# A nanobody against a phage gp6-like connector protein

The target is a phage gp6-like head-tail connector protein from Lachnospiraceae, or possibly one domain of it: MTAYVEYEFYANDYLNGKQNVIDEKDFSYWAFMASAEIARNTFNRIDTAAIPDEARYCCCEIAEKLCAFEKMKDDSGRILQSYGNDGETGTYMAGDMTENAVNNSIHKIIRKWLGNTGLLYCGV

The starting binder is a nanobody (VHH) of 120 residues: QVQLQESGGGLVQPGGSLRLSCAASGSSSKILVMGWYRQAPGKQREQVATINLLLLTYYADSVKGRFTISRDNAKNTVYLQMNSLKPEDTAVYYCNAQVMISPKEVEDSWGQGTQVTVSS

Structure prediction before any mutation:
């Protein structure tokens, strides 16, 4: 399969003047990672010859979420406690808390962009 | 070319457990997602569980809470721990890998399958 979005759309249409999270050289990797998440949740219904704009925006947002999640890990795979911590103390964050939070964010992003498209329908 | 070798299937009583393994070998291509699919006789192949390079997991509703997927990225190996097995879990289980073969293309690689039978 091909990724749902290319760097040009990310840089020009998605960012719209915002600072990039993903460098150009890394974008295809994160776009594929995001596309895999979308394809599973849409039951492979998205035709790569006619990708809806909602799926392209969704792919960009998930790609940025995944990239940011990887950057939060230290060299041993632990989540760095001191960054983004507004008064949280005492306990090192458990991996399931950050991983579950990322999964929940991905599902929310998918529902946000694709919830009105019919692509998420799970037929009986 | 990535090749997948499954192991761990078999016959088990209802309520029992099995652990499936799938080792990937071959090309140095990045394996973005590994997972397990199953196909019962006369039915379509369905997704059971997947895990990506960041160890983020997904489960079919029918197996959630009973099956656990895990991945060893250093060995390119995925595992499926199947607990509280039911007769409806009876199927051929296929390992799948989504392999980045170029900056513009990801391909699926499939194992040959391993039979899981849950029967009294």
């Amino acid at each position: 399969m091909t990724a749902y979005v290319e760097y040009e759309f990310y840089a020009n249409d998605y960012l719209n003047g915002k600072q990039n999270v993903i460098d150009e050289k890394d974008f295809s990797y994160w776009a594929f990672m995001a596309s895999a998440e979308i394809a599973r949740n849409t039951f492979n219904r998205i035709d790569t010859a006619a990708i809806p704009d909602e799926a392209r925006y969704c792919c960009c947002e998930i790609a940025e979420k995944l990239c940011a999640f990887e950057k939060m890990k230290d060299d041993s795979g632990r989540i760095l406690q001191s960054y983004g911590n507004d008064g949280e103390t005492g306990t090192y964050m458990a991996g399931d808390m950050t991983e579950n939070a990322v999964n929940n964010s991905i599902h929310k992003i998918i529902r946000k962009w694709l919830g009105n498209t019919g692509l998420l329908y799970c037929g009986v | 070319q990535v090749q997948l070798q499954e192991s761990g299937g078999g016959l088990v009583q209802p309520g029992g457990s099995l652990r499936l393994s799938c080792a990937a070998s071959g090309s140095s291509s990045k394996i973005l997602v590994m997972g397990w699919y199953r196909q019962a006789p006369g039915k379509q192949r369905e997704q059971v569980a997947t895990i990506n390079l960041l160890l983020l997991t997904y489960y079919a509703d029918s197996v959630k809470g009973r099956f656990t997927i895990s991945r060893d990225n250093a060995k390119n190996t995925v595992y499926l721990q199947m607990n509280s097995l039911k007769p409806e879990d009876t199927a051929v289980y296929y390992c799948n890998a989504q392999v980045m073969i170029s900056p513009k293309e990801v391909e699926d690689s499939w194992g040959q399958g391993t039979q899981v039978t849950v029967s009294s």

The site is largely helical, taking in target residues from S28 to N41, from L66 to E70 and from E99 to I106, along with loop residues M1, T2 and K73. The binder approaches it mainly through its three variable loops, CDR1, CDR2 and CDR3. Numbering is sequential along each chain and follows no antibody scheme. Every structure and outcome described here is computed, and none is measured. Each variant is built on the current lead, initially the starting binder, and compared with it. Edits always refer to the binder.

1. Y58K replaces a CDR2 tyrosine that rests against target R40. If it is introduced, the predicted verdict is severe impairment, and the starting binder remains the lead. The variant has no reliable docked position. An aromatic ring can lie along an arginine side chain, whereas lysine probably gives up that surface and brings a repelling positive charge.

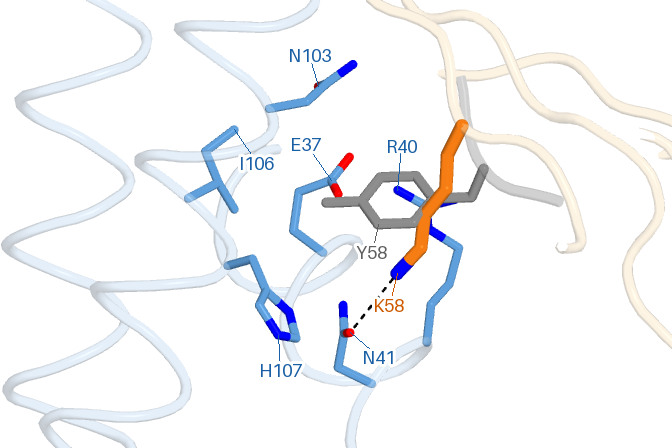
Y58K near target E37, R40, N41 and N103, with the old side chain gray, the new one orange and target residues blue, as in all close-ups. Each close-up shows one of several predicted models, with close polar atoms joined by dashes; the description keeps to bonds found in a majority of the models.

2. P103T changes a CDR3 proline that only grazes target S28 and F32. With this edit, predicted binding comes out stronger, and the variant becomes the current lead. Threonine touches the same residues just as lightly, but binder L32 now reaches target F32 and binder M100 reaches target S28. Removing proline's backbone constraint may let the neighboring residues settle against the helix.

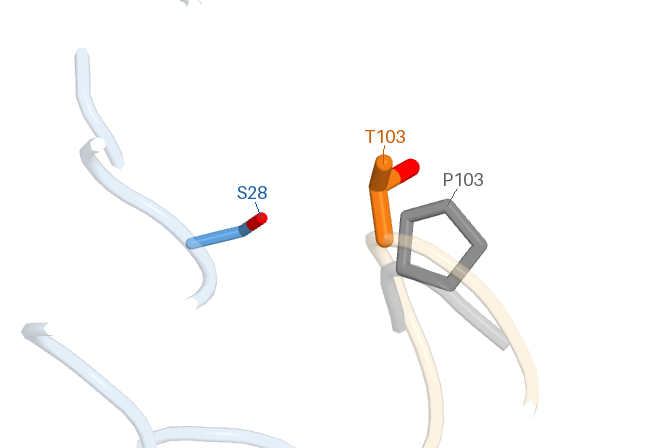
P103T beside target S28.

3. S102I alters the adjacent CDR3 serine, which has marginal contact with target F32. Predicted affinity decreases sharply, and the edit is dropped. No dependable model of the complex emerges. So faint an original contact explains little, though a larger side chain may disturb the shape of the loop.

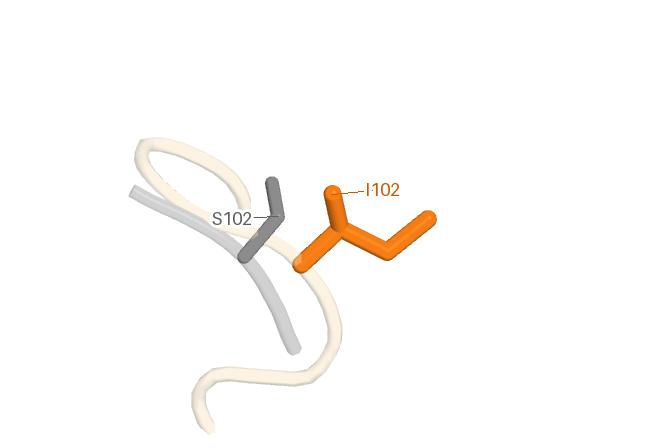
S102I, with no target residue close enough to be drawn.

4. Y58K is now made in the lead carrying P103T, where the tyrosine still lies against target R40. For this variant, modelled binding deteriorates greatly, and the lead is unchanged. Again the binder cannot be placed with confidence, so the change in CDR3 does not appear to offset a lysine next to the arginine.

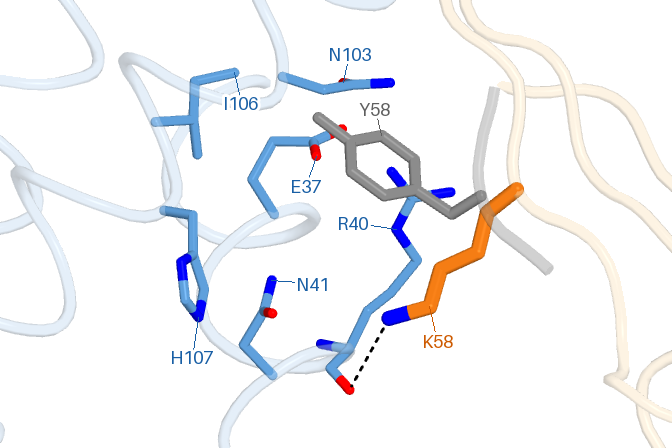
Y58K near target E37, R40, N41 and N103.

5. L53M+V106I changes two loops. In CDR2, L53 leans on target Y29, while in CDR3, V106 touches target F32 and forms a backbone-to-backbone hydrogen bond with target M1. For this binder, the pair is predicted to hinder binding severely and is discarded. The methionine only brushes target Y29 and M33, and the isoleucine keeps the F32 contact but loses the hydrogen bond. Either loss could matter, and the two cannot be separated.

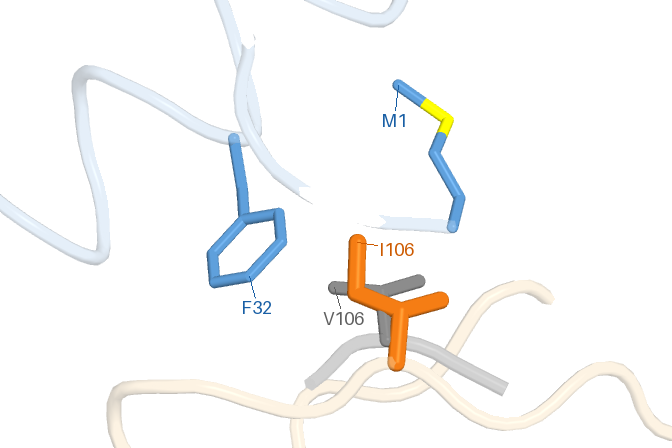
V106I beside target M1 and F32.

6. N52F+L56V edits CDR2 at N52, which contacts target M33, and at L56, which lies against target F69, E99 and V102. The computed outcome is a strongly destabilized complex, so neither edit is kept. No trustworthy binding geometry is found. Phenylalanine may crowd a polar spot near target E37, or valine may be too short to fill the leucine's place.

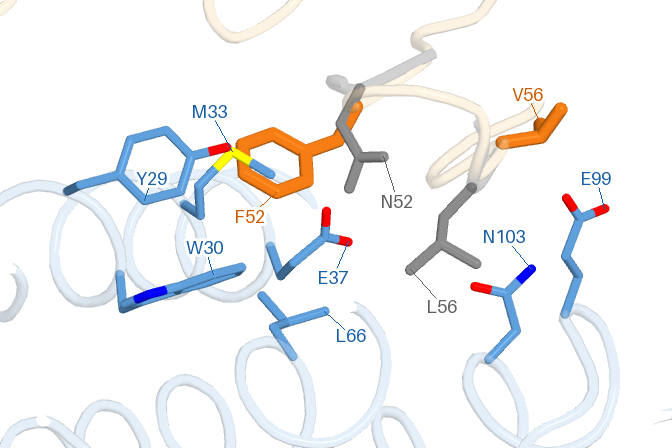
N52F+L56V laid onto the earlier design's pose, among target residues including M33, E37, E99 and N103.

7. T57P+Y58F changes CDR2 neighbors, a threonine now in faint contact with target N103 and the tyrosine on target R40. If both are introduced, the predicted verdict is a large improvement, and this variant becomes the current lead. P57 makes a backbone hydrogen bond to target N103, and F58 covers both R40 and N41. Target R40 also gains hydrogen bonds from binder T50, from the backbone of binder L56 and, at its own backbone, from framework residue Q47. Proline may hold the backbone in a suitable shape while phenylalanine preserves the aromatic face, but neither edit can be credited alone.

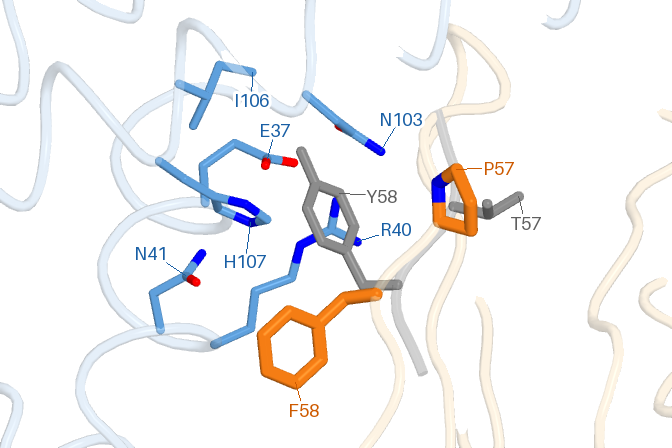
T57P+Y58F near target E37, R40, N41 and N103.

8. P57H replaces the proline whose backbone bonds to target N103. With histidine, predicted binding comes out much weaker, and proline stays. H57 merely skims target E99 and N103, the bonds from binder Q47 and L56 to target R40 disappear, and L56 leaves target N103. These wider losses suggest that proline organizes this stretch of the binder, although histidine's bulk may also interfere.

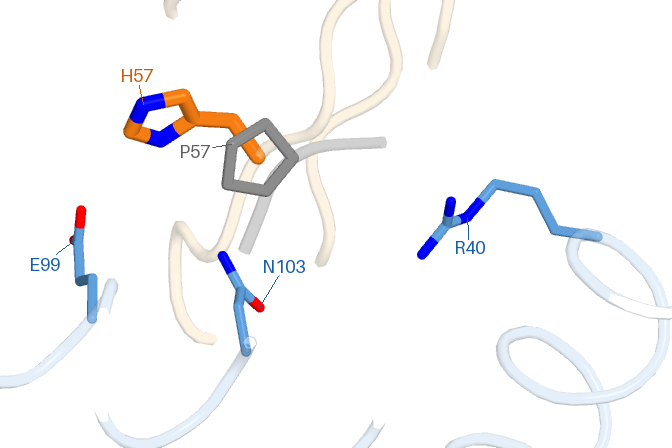
P57H near target R40, E99 and N103.

9. L32N changes a CDR1 leucine nestled among target Y29, F32 and M33. Computed affinity decreases steeply, and the lead stands. Asparagine keeps F32 and M33, but target Y29 loses its contacts with binder positions 30, 32 and 53, and binder N52 leaves target M33. New contacts with target M1, F32 and R40 do not compensate. A polar amide is probably a poor match for this hydrophobic patch.

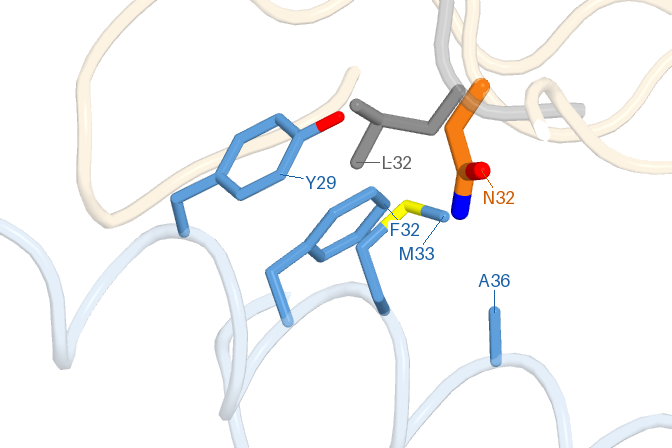
L32N among target Y29, F32, M33 and A36.

10. L55I+V106Y edits a CDR2 leucine that just reaches target E99, together with the valine that meets target M1 and F32. For this variant, modelled binding deteriorates greatly, and both edits are set aside. I55 lightly touches target T89 and E99, while Y106 keeps the backbone bond and F32 contact and adds packing against M1. However, binder K30 leaves target Y29 and binder M100 leaves target S28. The large ring may displace the loops, though the isoleucine could share the blame.

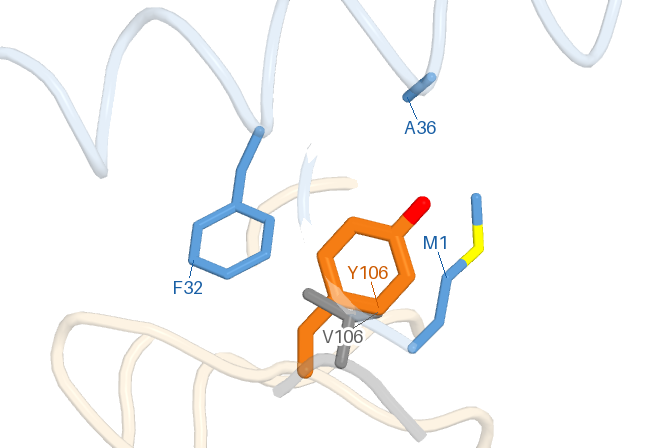
V106Y near target M1, F32 and A36.

11. L54Y replaces a CDR2 leucine enclosed by target W30, M33, L66, F69 and E70. For this binder, the edit is predicted to hinder binding severely and is not kept. Tyrosine retains only M33 and L66. Binder L32 and L53 lose target Y29 and binder N52 loses target M33, while new contacts form with target S28, R40 and F43. The ring is probably too large for the pocket and shifts the whole binder.

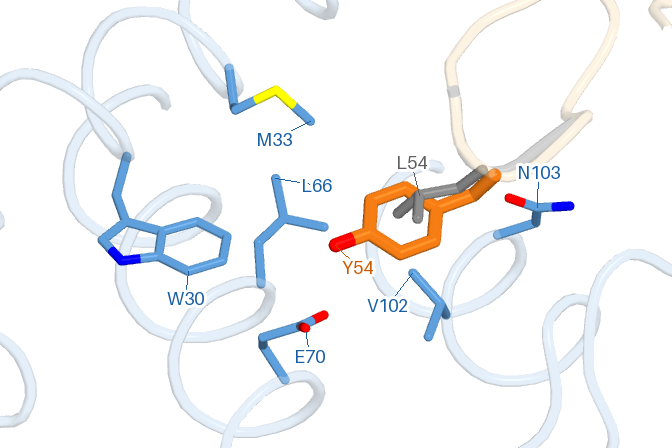
L54Y with the old binder laid onto the new pose, among target residues including W30, M33, L66 and E70.

12. T103N changes the CDR3 threonine that skirts target S28 and F32. In the predictions, this leaves the complex essentially as stable as before, and threonine is retained. The binder's new asparagine makes the same slight contacts. This fits the idea that the earlier gain came from removing proline, with either small polar residue able to serve.

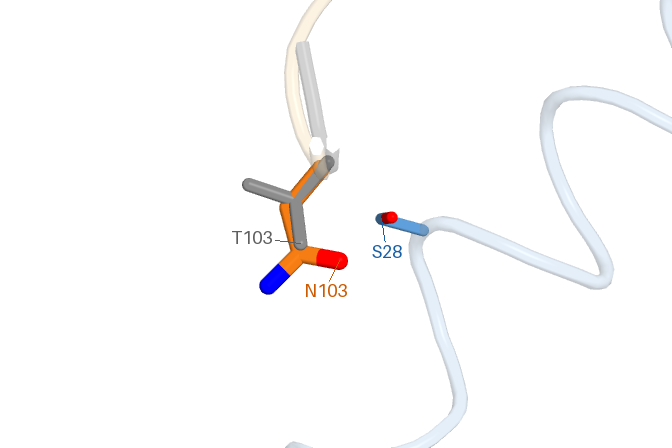
T103N beside target S28.

13. L54T again edits the leucine surrounded by target W30, M33, L66, F69 and E70. If it is introduced, the predicted verdict is severe impairment, so leucine stays. The binder finds no convincing placement. Threonine is shorter and more polar and probably leaves the pocket underfilled. Together with the tyrosine result, this points to a narrow preference in size and hydrophobic character.

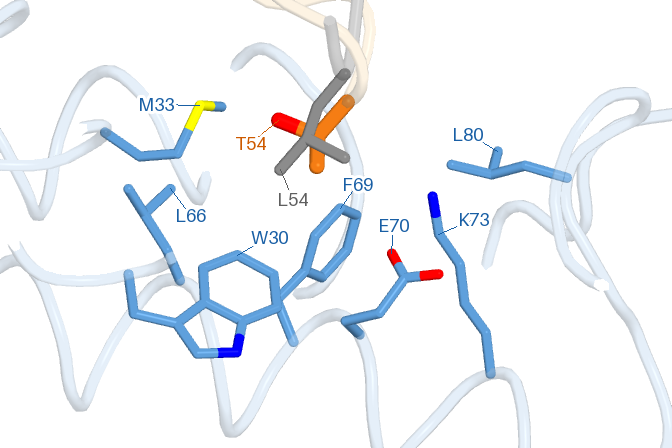
L54T among target residues including W30, M33, L66, F69 and E70.

14. S102K replaces the CDR3 serine at the fringe of target F32. With lysine, predicted binding comes out weaker, and the edit is dropped. K102 makes no lasting contact with the target, and binder M100 loses target S28, although binder T50 gains a backbone bond to target R40. As with isoleucine, the cost may lie in how a larger residue shapes the loop.

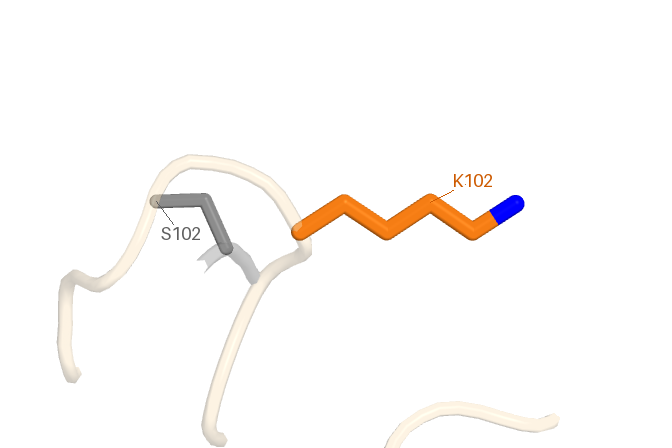
S102K, with no target residue close enough to be drawn.

15. L32G removes the CDR1 side chain that bridges target Y29, F32 and M33. Predicted affinity decreases sharply, and the lead is unchanged. No credible complex is obtained. Glycine offers nothing to cover the patch and may also loosen the loop, which agrees with the apparent need for hydrophobic bulk seen with asparagine.

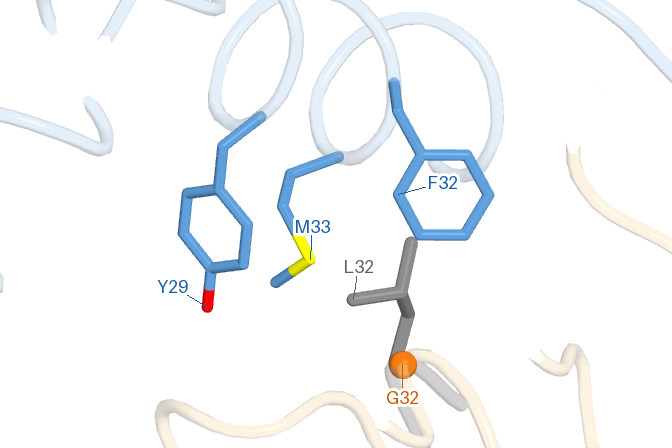
L32G among target Y29, F32 and M33.

16. M100V shortens a CDR3 methionine that stretches across target S28, Y29 and F32. For this variant, modelled binding deteriorates greatly, and methionine is kept. Valine makes no persistent target contact, and a new backbone bond from binder T50 to target R40 does not make up for it. The short, branched side chain apparently cannot reach the helix.

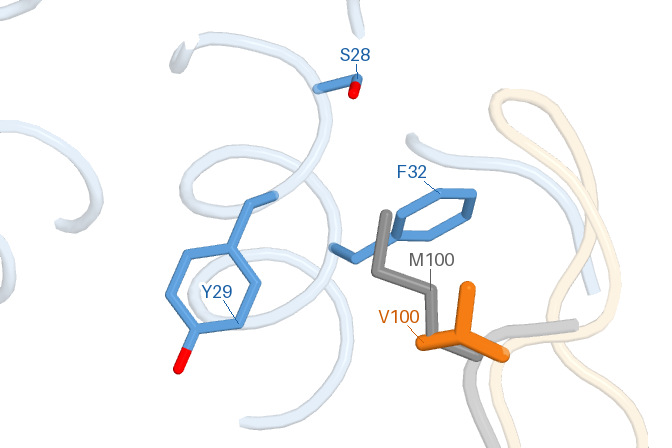
M100V near target S28, Y29 and F32.

17. L53S+M100Q puts polar residues in place of the leucine on target Y29 and the methionine on target S28, Y29 and F32. For this binder, the pair is predicted to be roughly binding-neutral and is not carried forward. S53 hydrogen-bonds to target Y29, and Q100 bonds to target S28 while still touching F32, but binder Q47 loses its bond to target R40. Hydrogen bonds seem to substitute for the lost packing, with glutamine supplying the reach that valine lacks. Neither edit is tested alone.

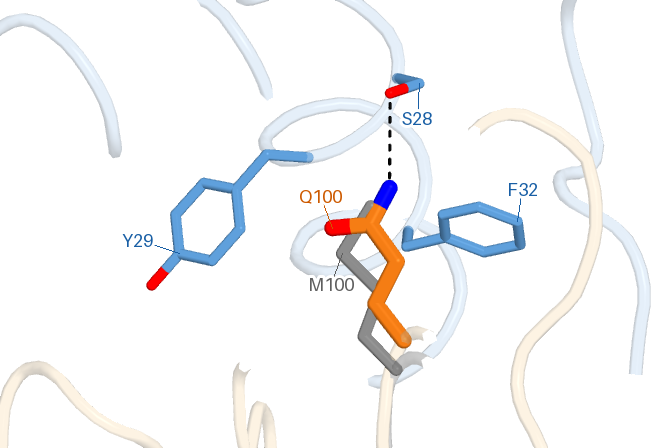
M100Q near target S28, Y29 and F32.

18. V106F enlarges the CDR3 valine that touches target F32 and bonds to the backbone of target M1. The computed outcome is a strongly destabilized complex, and valine stays. Phenylalanine keeps both interactions and adds packing against M1, and binder T50 gains a backbone bond to target R40, yet binder M100 loses target S28. The same loss accompanies tyrosine here, suggesting that extra bulk displaces CDR3, though the contacts hardly explain so large a penalty.

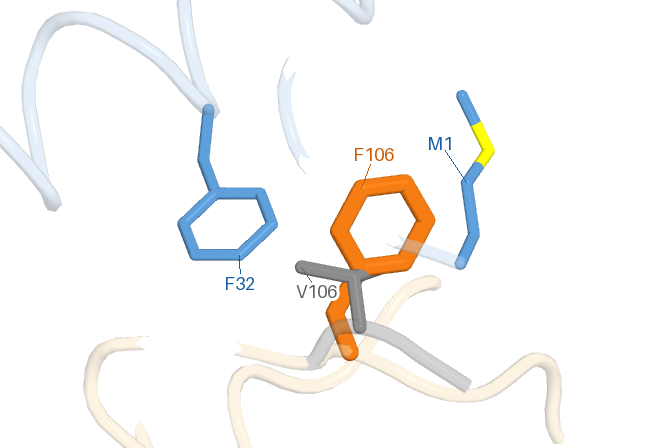
V106F beside target M1 and F32.

The best design overall is variant 7, which carries T57P+Y58F+P103T: QVQLQESGGGLVQPGGSLRLSCAASGSSSKILVMGWYRQAPGKQREQVATINLLLLPFYADSVKGRFTISRDNAKNTVYLQMNSLKPEDTAVYYCNAQVMISTKEVEDSWGQGTQVTVSS

It is predicted to bind far better than the starting binder, although its modelled interface is only moderately certain.

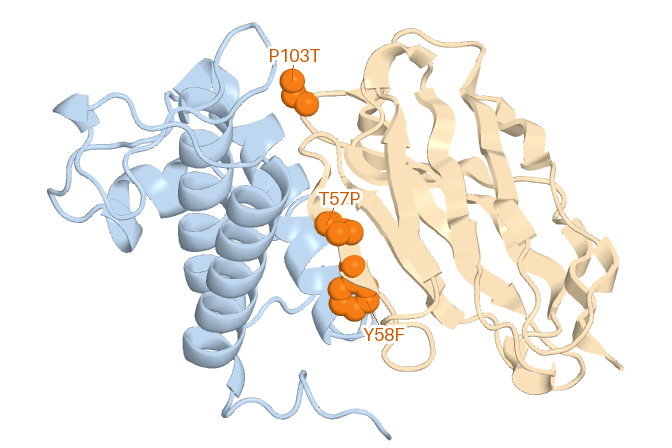
The whole final complex, with the target pale blue, the binder pale orange and the side chains that differ from the start as orange spheres.

For this target, the predictions favor two hydrophobic anchors: binder L54 in the pocket lined by target W30, M33, L66, F69 and E70, and binder L32 on target Y29, F32 and M33. Around target R40, N41 and N103, they favor proline at binder position 57 and an aromatic ring at 58, supported by hydrogen bonds from binder Q47, T50 and L56. Binder N52, which bonds to target E37, and L56 are best left in place, though they are only tested together.

In CDR3, the predictions favor a side chain long enough to reach target S28 and F32 at position 100, serine at 102, threonine or asparagine at 103, and a compact valine at 106 with its backbone paired to target M1. Polar residues at 53 and 100 are tolerated as a pair when they form hydrogen bonds. The changes to avoid are lysine at 58, histidine at 57, a small, polar or oversized replacement for the anchors, a short side chain at 100, and added bulk at 102 or 106.